Student: Which surface of the target does this nanobody cover? The target is signal peptidase I from Vibrionaceae.

Target sequence: MNKVRQLIKNNFSVIITIFSIFFLRTAVADWNHVPSGSMEPNLYDGDWLIVNKTEYGPTIPFVNVRLFMSDYPERGDVITFVPPHTSDLYVKRVIGIPGDKITFSGREISVNGQQIESTVISRDHVKEVSLELIGKRKHLIQYSKTGRLPSSEQTIVVPEDKYFVLGDHRNNSADSRYWGFVESDNIMGKVTYVAFSTSNERVKDRFAIAIQ

Starting nanobody: EVQLVESGGGLVQPGGSLRLSCAASGRTLRYDPLAWYRQAPGKGRELVAGITGNGFTYYADSVKGRFTISRDNAKNTLYLQMNSLRPEDTAVYYCAAIEPYGDRPFSYDPDSVDYWGQGTLVTVSS

Modelled complex:
Amino acid sequence: MNKVRQLIKNNFSVIITIFSIFFLRTAVADWNHVPSGSMEPNLYDGDWLIVNKTEYGPTIPFVNVRLFMSDYPERGDVITFVPPHTSDLYVKRVIGIPGDKITFSGREISVNGQQIESTVISRDHVKEVSLELIGKRKHLIQYSKTGRLPSSEQTIVVPEDKYFVLGDHRNNSADSRYWGFVESDNIMGKVTYVAFSTSNERVKDRFAIAIQ
Amino acid sequence: EVQLVESGGGLVQPGGSLRLSCAASGRTLRYDPLAWYRQAPGKGRELVAGITGNGFTYYADSVKGRFTISRDNAKNTLYLQMNSLRPEDTAVYYCAAIEPYGDRPFSYDPDSVDYWGQGTLVTVSS
Repeated sequence: MNKVRQLIKNNFSVIITIFSIFFLRTAVADWNHVPSGSMEPNLYDGDWLIVNKTEYGPTIPFVNVRLFMSDYPERGDVITFVPPHTSDLYVKRVIGIPGDKITFSGREISVNGQQIESTVISRDHVKEVSLELIGKRKHLIQYSKTGRLPSSEQTIVVPEDKYFVLGDHRNNSADSRYWGFVESDNIMGKVTYVAFSTSNERVKDRFAIAIQ
Repeated sequence: EVQLVESGGGLVQPGGSLRLSCAASGRTLRYDPLAWYRQAPGKGRELVAGITGNGFTYYADSVKGRFTISRDNAKNTLYLQMNSLRPEDTAVYYCAAIEPYGDRPFSYDPDSVDYWGQGTLVTVSS
């Protein structure tokens, strides 16, 4: 008993430092693996992401539960979440926030009556990459030659406490056009960086990349 | 394991209405995309209407505005309300379910359907 007390007293700053690191790790930031190509060309299969878990409000350490929303997802945010149809973690981009009227038909997507602007950057025999503008923010999107889009037109209104999300690989993503809305309570955090990638093709090219 | 049983078909005059039901068993299909297809004599199966687990609906152009697809997850049941029926709506109507696949888009192509019902005949004739 005295030896344990003496070890704590002698190493108090180290013990506090270790607890602080674990507290921040469980409450502030996490690492998530990208399992698919649905966010190409911005995220690739094998990418490991740094996720800000406190972006939208404080979380309870070690339990991964948000106490309350102090800030809200914005159009253009890339988020990690649990979709309604599975327990798996997904990564998609917020396109619609509560109250937004979303219309989608083939490649066309409108928010509150305004078509989302995009400009083709490059095109080859496999894919087309465009720069998409949402508000003041820009990001890349991709259409592959062999991809698939929803079969019919929809117009929807995003309910309270829910979000409409899309993959950046627009015709290779099972997103809100297929399974509906992301629940606010199921949003795990905002993606901020690609830390590194385990893809054999991209390991040395994908380190510490900021997400737009 | 999953079984789909349609009901509600029959003979109706042009301009009439019918309500088709599809009872599912084996497991709860709460998140499965569900659909109605039809097959007229001498033709292939065609999509009439689809509904996702979260209630997004899809309709063929030929039925838009006349037919309404819905689901009741508590009863594990799919419905098709058919109004303003026309002779060209005469067909065998099939209930269908598609298992959701991870991050890949699903398809309403008949070849992508995982479960079929036995069908119910709808005849629109004076």

Tutor: It covers a short helix, target S176 to W179, and the loops and strands around it. All structures and mutation effects here are inferred by computation, not measured. Numbering runs sequentially along each chain, without an antibody scheme.

Student: Each step builds on the current lead, initially the starting design. What does F56Y do to predicted affinity?

Tutor: It reduces it sharply. Binder F56, in CDR2, rests against target I156, R177 and G180. The variant cannot be placed reliably, but the added hydroxyl may lack room or a polar partner.

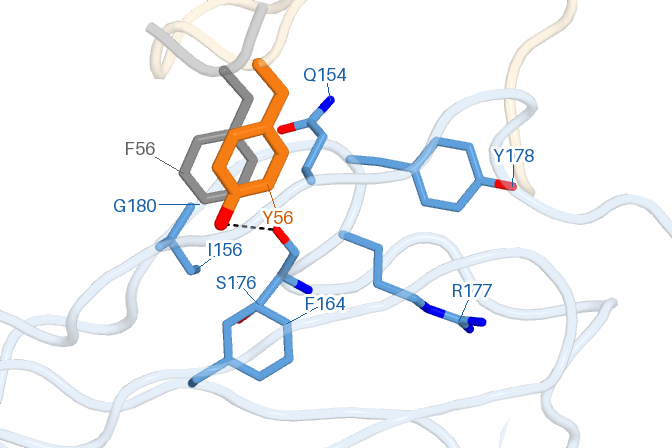
F56Y near target I156, R177 and G180, with the old side chain gray, the new one orange and target residues blue. Only one of the repeated predictions is pictured each time, with dashes for its possible hydrogen bonds; only those that persist from model to model count as bonds in the text.

Student: Is the predicted effect of Y31S+Y58L+F106G positive, negative or null?

Tutor: Strongly negative. In the lead, binder Y31 lies against target P84 and H85, binder Y58 against target S152, and binder F106 against target Y178. Three rings go together and no dependable pose remains, so the blame cannot be divided.

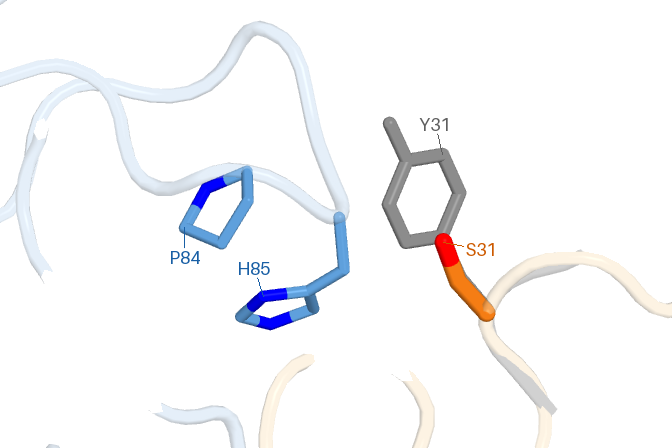
Y31S beside target P84 and H85, with the variant laid onto the earlier pose.

Student: Is Y31N predicted to strengthen or weaken binding?

Tutor: To weaken it. Its placement is uncertain, but a short amide in CDR1 probably covers the rings of target P84 and H85 less well than tyrosine does.

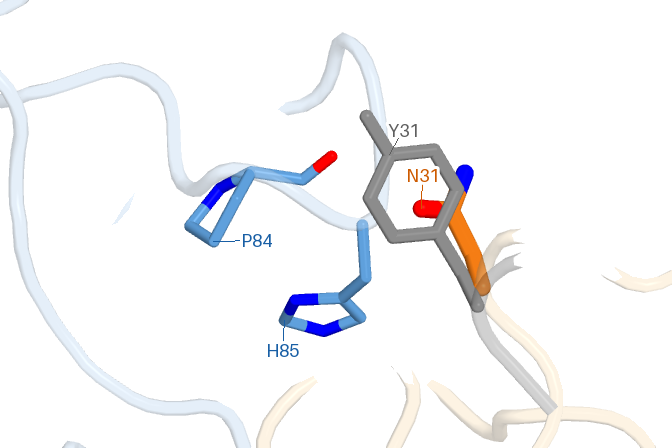
Y31N beside target P84 and H85.

Student: How would you classify Y31I: affinity-enhancing, affinity-reducing or neutral?

Tutor: Affinity-reducing in the prediction, again without a settled pose. Isoleucine is hydrophobic but branched, which suggests that target P84 and H85 prefer a flat ring to just any nonpolar group.

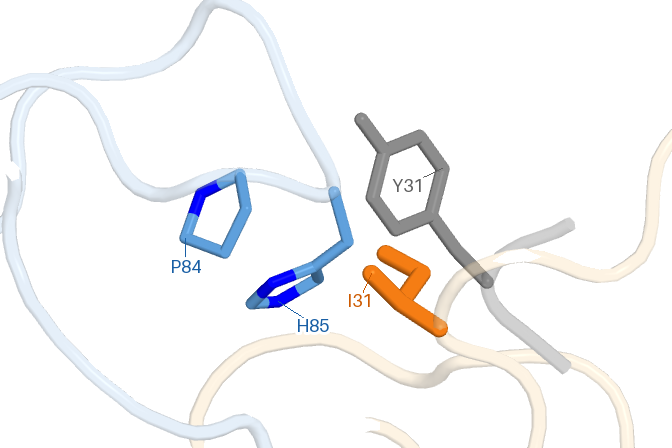
Y31I beside target P84 and H85.

Student: What does F56V do to modelled affinity?

Tutor: It lowers it greatly. The new contacts are unclear, though valine is probably too short to fill the space between target I156 and R177.

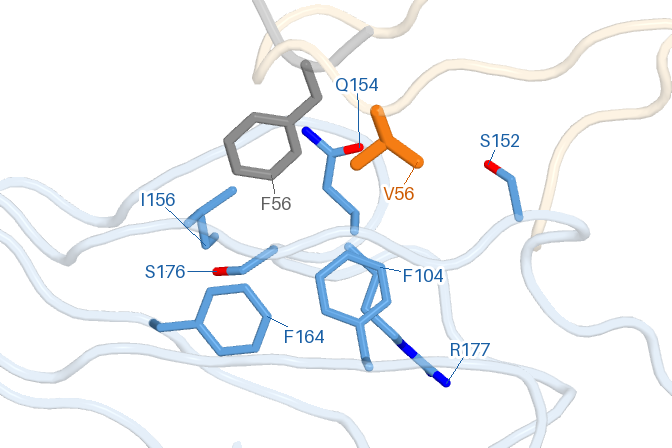
F56V among target F104, I156, F164 and R177.

Student: Is the computed effect of Y31D positive, negative or null?

Tutor: Very negative, with no trustworthy pose. Aspartate removes the ring that meets target P84 and H85, and partly burying its charge may add a further cost.

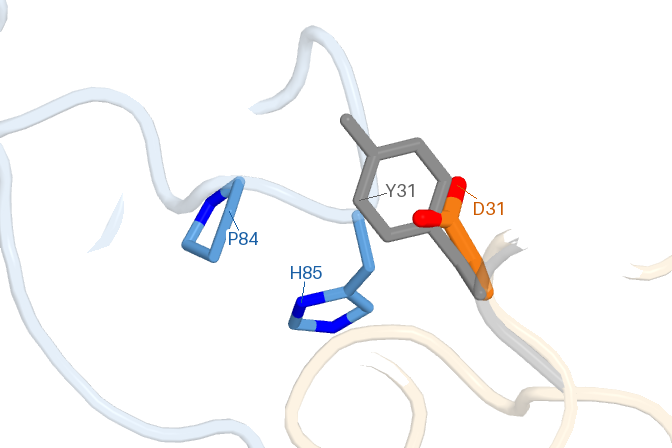
Y31D near target P84 and H85, with the variant laid onto the earlier pose.

Student: Should we expect P100L to strengthen or weaken binding?

Tutor: Neither; predicted binding stays about the same. This CDR3 proline only grazes target H85, whereas leucine settles against it. The closer contact brings no evident gain, so P100 stays.

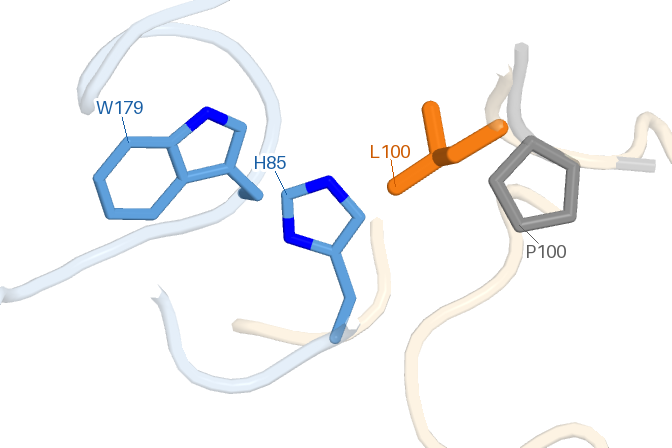
P100L near target H85 and W179.

Student: Which class does D103L fall into?

Tutor: Strongly affinity-reducing, as modelled. Binder D103, in CDR3, hydrogen-bonds to target S36 and S38, forms a salt bridge with K92, and bonds backbone to backbone with A174. The variant has no reliable pose, plausibly because leucine offers those serines and that lysine no polar partner.

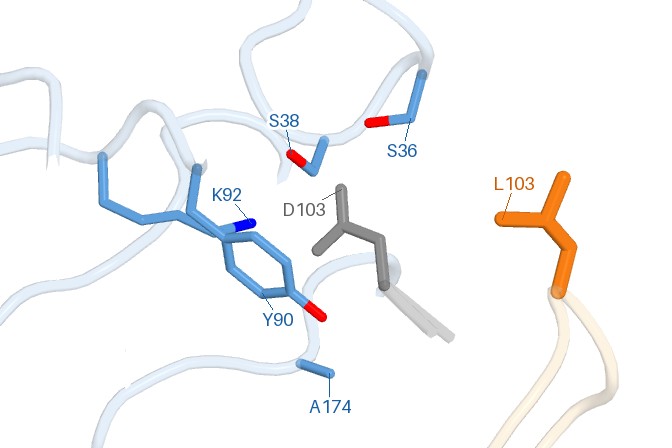
D103L near target S36, S38 and K92, with the variant laid onto the earlier pose.

Student: What does Y58D do to predicted affinity?

Tutor: It raises it, and this variant becomes the current lead. The CDR2 tyrosine leans on target S152, while aspartate makes a salt bridge with target R148 and a hydrogen bond to S151. That charge pairing likely helps.

Other contacts shift too. Binder T52 and N54 gain hydrogen bonds to the backbone of target R177 and Y178, respectively, and binder F56 reaches target P150. Binder P105 loses touch with target Y178, as does binder S107 with target R148.

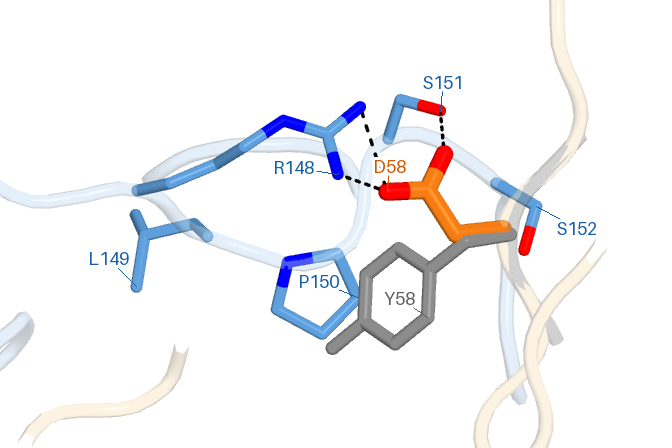
Y58D near target R148, S151 and S152, with the old binder laid onto the new pose.

Student: With D58 in place, is the predicted effect of F56V positive, negative or null?

Tutor: Strongly negative again. The lead's ring now nestles among target F104, P150, Q154, I156 and R177. Valine yields no convincing pose and presumably leaves this largely nonpolar pocket underfilled.

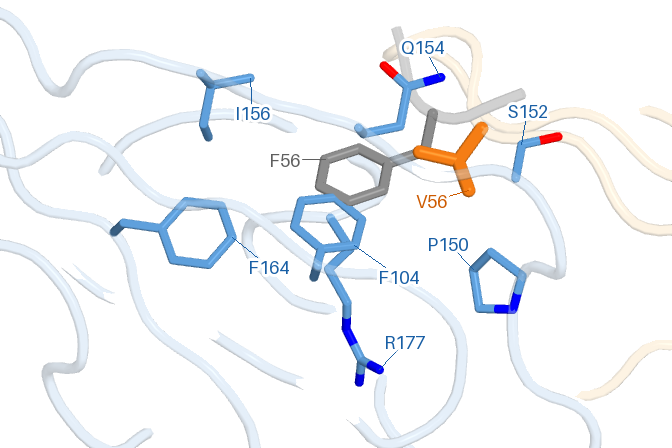
F56V among target F104, P150, Q154, I156 and R177.

Student: Is P33A predicted to strengthen or weaken binding?

Tutor: To strengthen it, so it joins Y58D in the current lead. Neither residue at this CDR1 position contacts the target consistently, although binder P105 regains target Y178. Removing proline may let the loop relax, but direct contacts do not explain the gain.

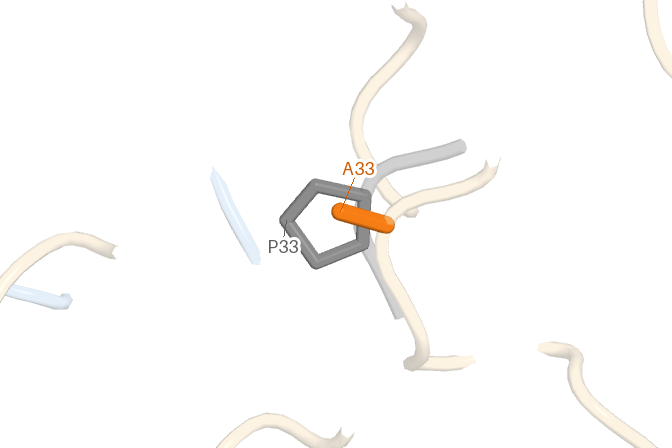
P33A, with no target residue close enough to be drawn.

Student: How would you classify T52I?

Tutor: As strongly affinity-reducing in the prediction. Binder T52, in CDR2, hydrogen-bonds to the backbone of target R177 and lies against Y178. The variant's pose is unresolved, but isoleucine lacks the hydroxyl and adds bulk, and either could hurt.

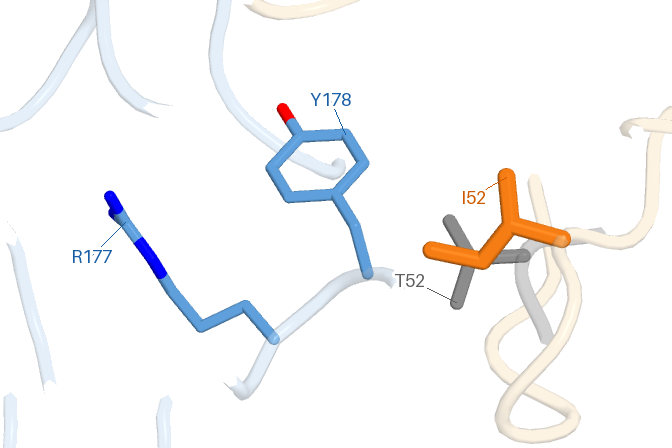
T52I beside target R177 and Y178.

Student: What does G53V do to computed affinity?

Tutor: It reduces it. Valine keeps glycine's backbone hydrogen bond with target Y178 and adds packing against Y178 and W179. Binder N54 also trades target G180 for Q154 and I156. The extra contacts do not account for a loss; perhaps valine strains a turn that suits glycine.

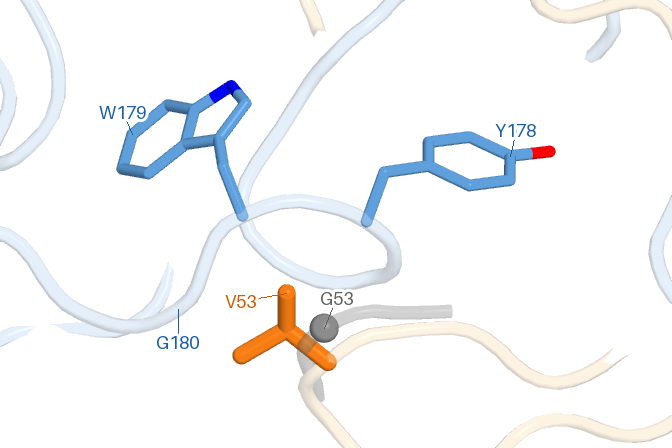
G53V near target Y178, W179 and G180.

Student: Is the modelled effect of P105G positive, negative or null?

Tutor: Roughly null, so the lead keeps P105. Proline's packing against target N172, S173 and Y178 gives way to a backbone hydrogen bond to N172. Binder A33 and P100 pick up target Y178, and P100 bonds to target H85, while binder D103 loses its backbone pairing with target A174. These changes may cancel out.

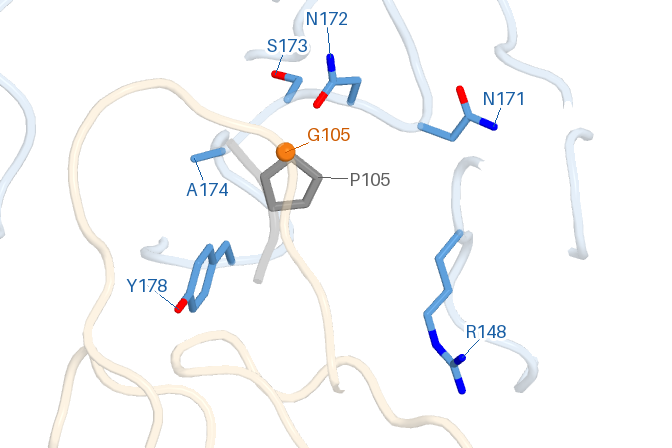
P105G near target N172, S173 and Y178.

Student: Is T52E expected to strengthen or weaken binding?

Tutor: To weaken it greatly, with no well-defined pose predicted. Glutamate is long and charged, and it cannot donate a hydrogen bond to the backbone of target R177. Together with T52I, this suggests a need for something small and polar.

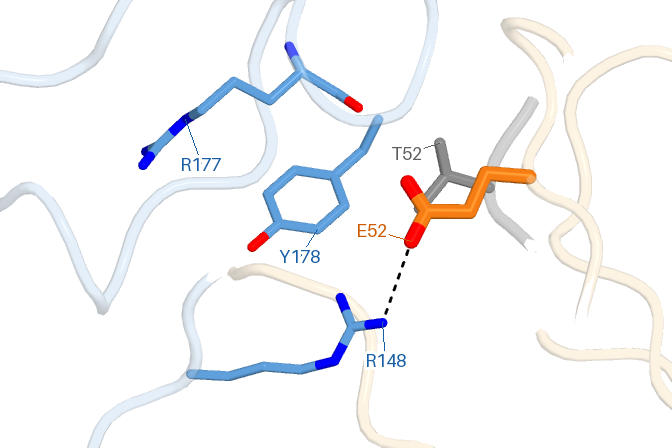
T52E near target R148, R177 and Y178.

Student: Which class fits D58F?

Tutor: Strongly affinity-reducing, by prediction. Phenylalanine gives up the salt bridge to target R148 and merely brushes S151, and binder T57 loses its backbone hydrogen bond with target S152. Like the original tyrosine, it seems a poorer match than aspartate for this polar patch.

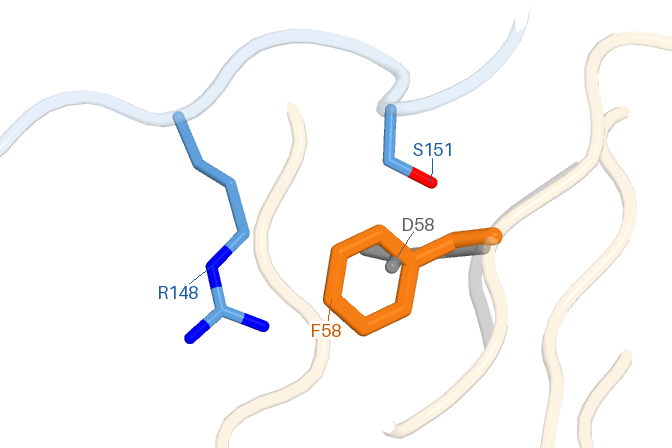
D58F beside target R148 and S151.

Student: What does Y101K do to predicted affinity?

Tutor: It raises it, and the current lead now carries P33A+Y58D+Y101K. Neither tyrosine nor lysine holds a lasting target contact from this CDR3 position, so the contacts leave this step unexplained.

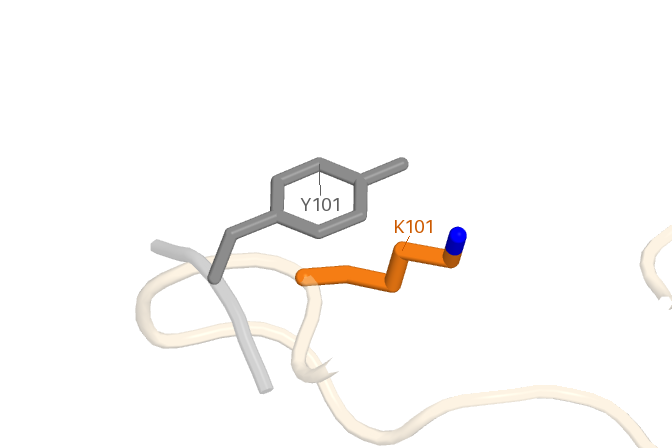
Y101K, with no target residue close enough to be drawn.

Student: Is the computed effect of G55R+R104K+F106P positive, negative or null?

Tutor: Positive, so all three are kept. Their contacts change little: binder R55 retains the backbone hydrogen bond to target Q154, binder K104 still only skims target A174, and binder P106 takes over the packing against target Y178. Binder D58 gains contact with target P150. No mutation is isolated in this step, so none can take the credit.

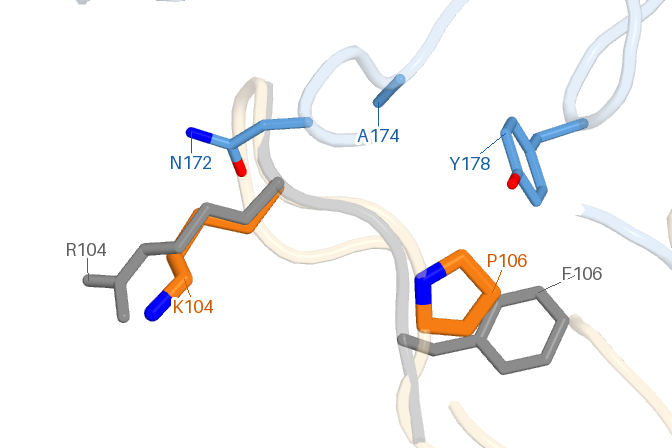
F106P and R104K near target N172, A174 and Y178.

Student: Which design ranks highest overall?

Tutor: The one carrying P33A+G55R+Y58D+Y101K+R104K+F106P. It ranks far above the start, and its interface is predicted with confidence.

Its sequence: EVQLVESGGGLVQPGGSLRLSCAASGRTLRYDALAWYRQAPGKGRELVAGITGNRFTDYADSVKGRFTISRDNAKNTLYLQMNSLRPEDTAVYYCAAIEPKGDKPPSYDPDSVDYWGQGTLVTVSS

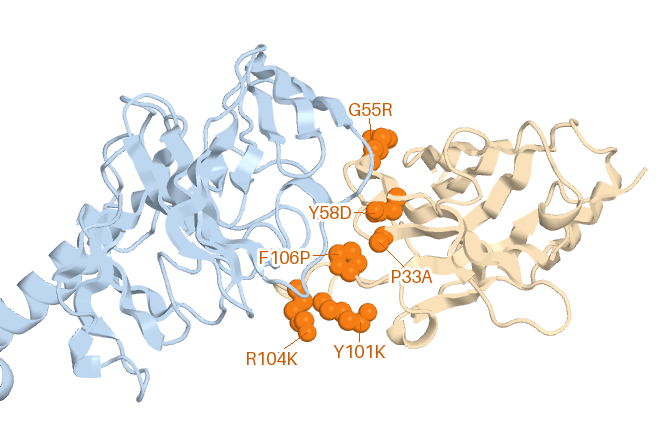
The whole final complex, with the target pale blue, the binder pale orange and side chains that differ from the start as orange spheres.

Student: What does this target want from a binder?

Tutor: The predictions favor two rings and two aspartates. Binder F56 fills the pocket lined by target F104, P150, I156 and F164, while binder Y31 covers target P84, H85 and W179. Binder D58 pairs with target R148 and S151, and binder D103 with target K92, S36 and S38, so each aspartate meets both a positive charge and hydroxyl donors.

Against the target helix, they favor small residues: threonine at binder position 52 and glycine at 53. They also prefer A33 and K101, for unclear reasons, and tolerate leucine at 100 or glycine at 105.

They argue against shrinking F56 or giving it a hydroxyl, removing the ring at 31, replacing either aspartate with a hydrophobic residue, and adding bulk at 52 or 53, even where that bulk creates more contacts.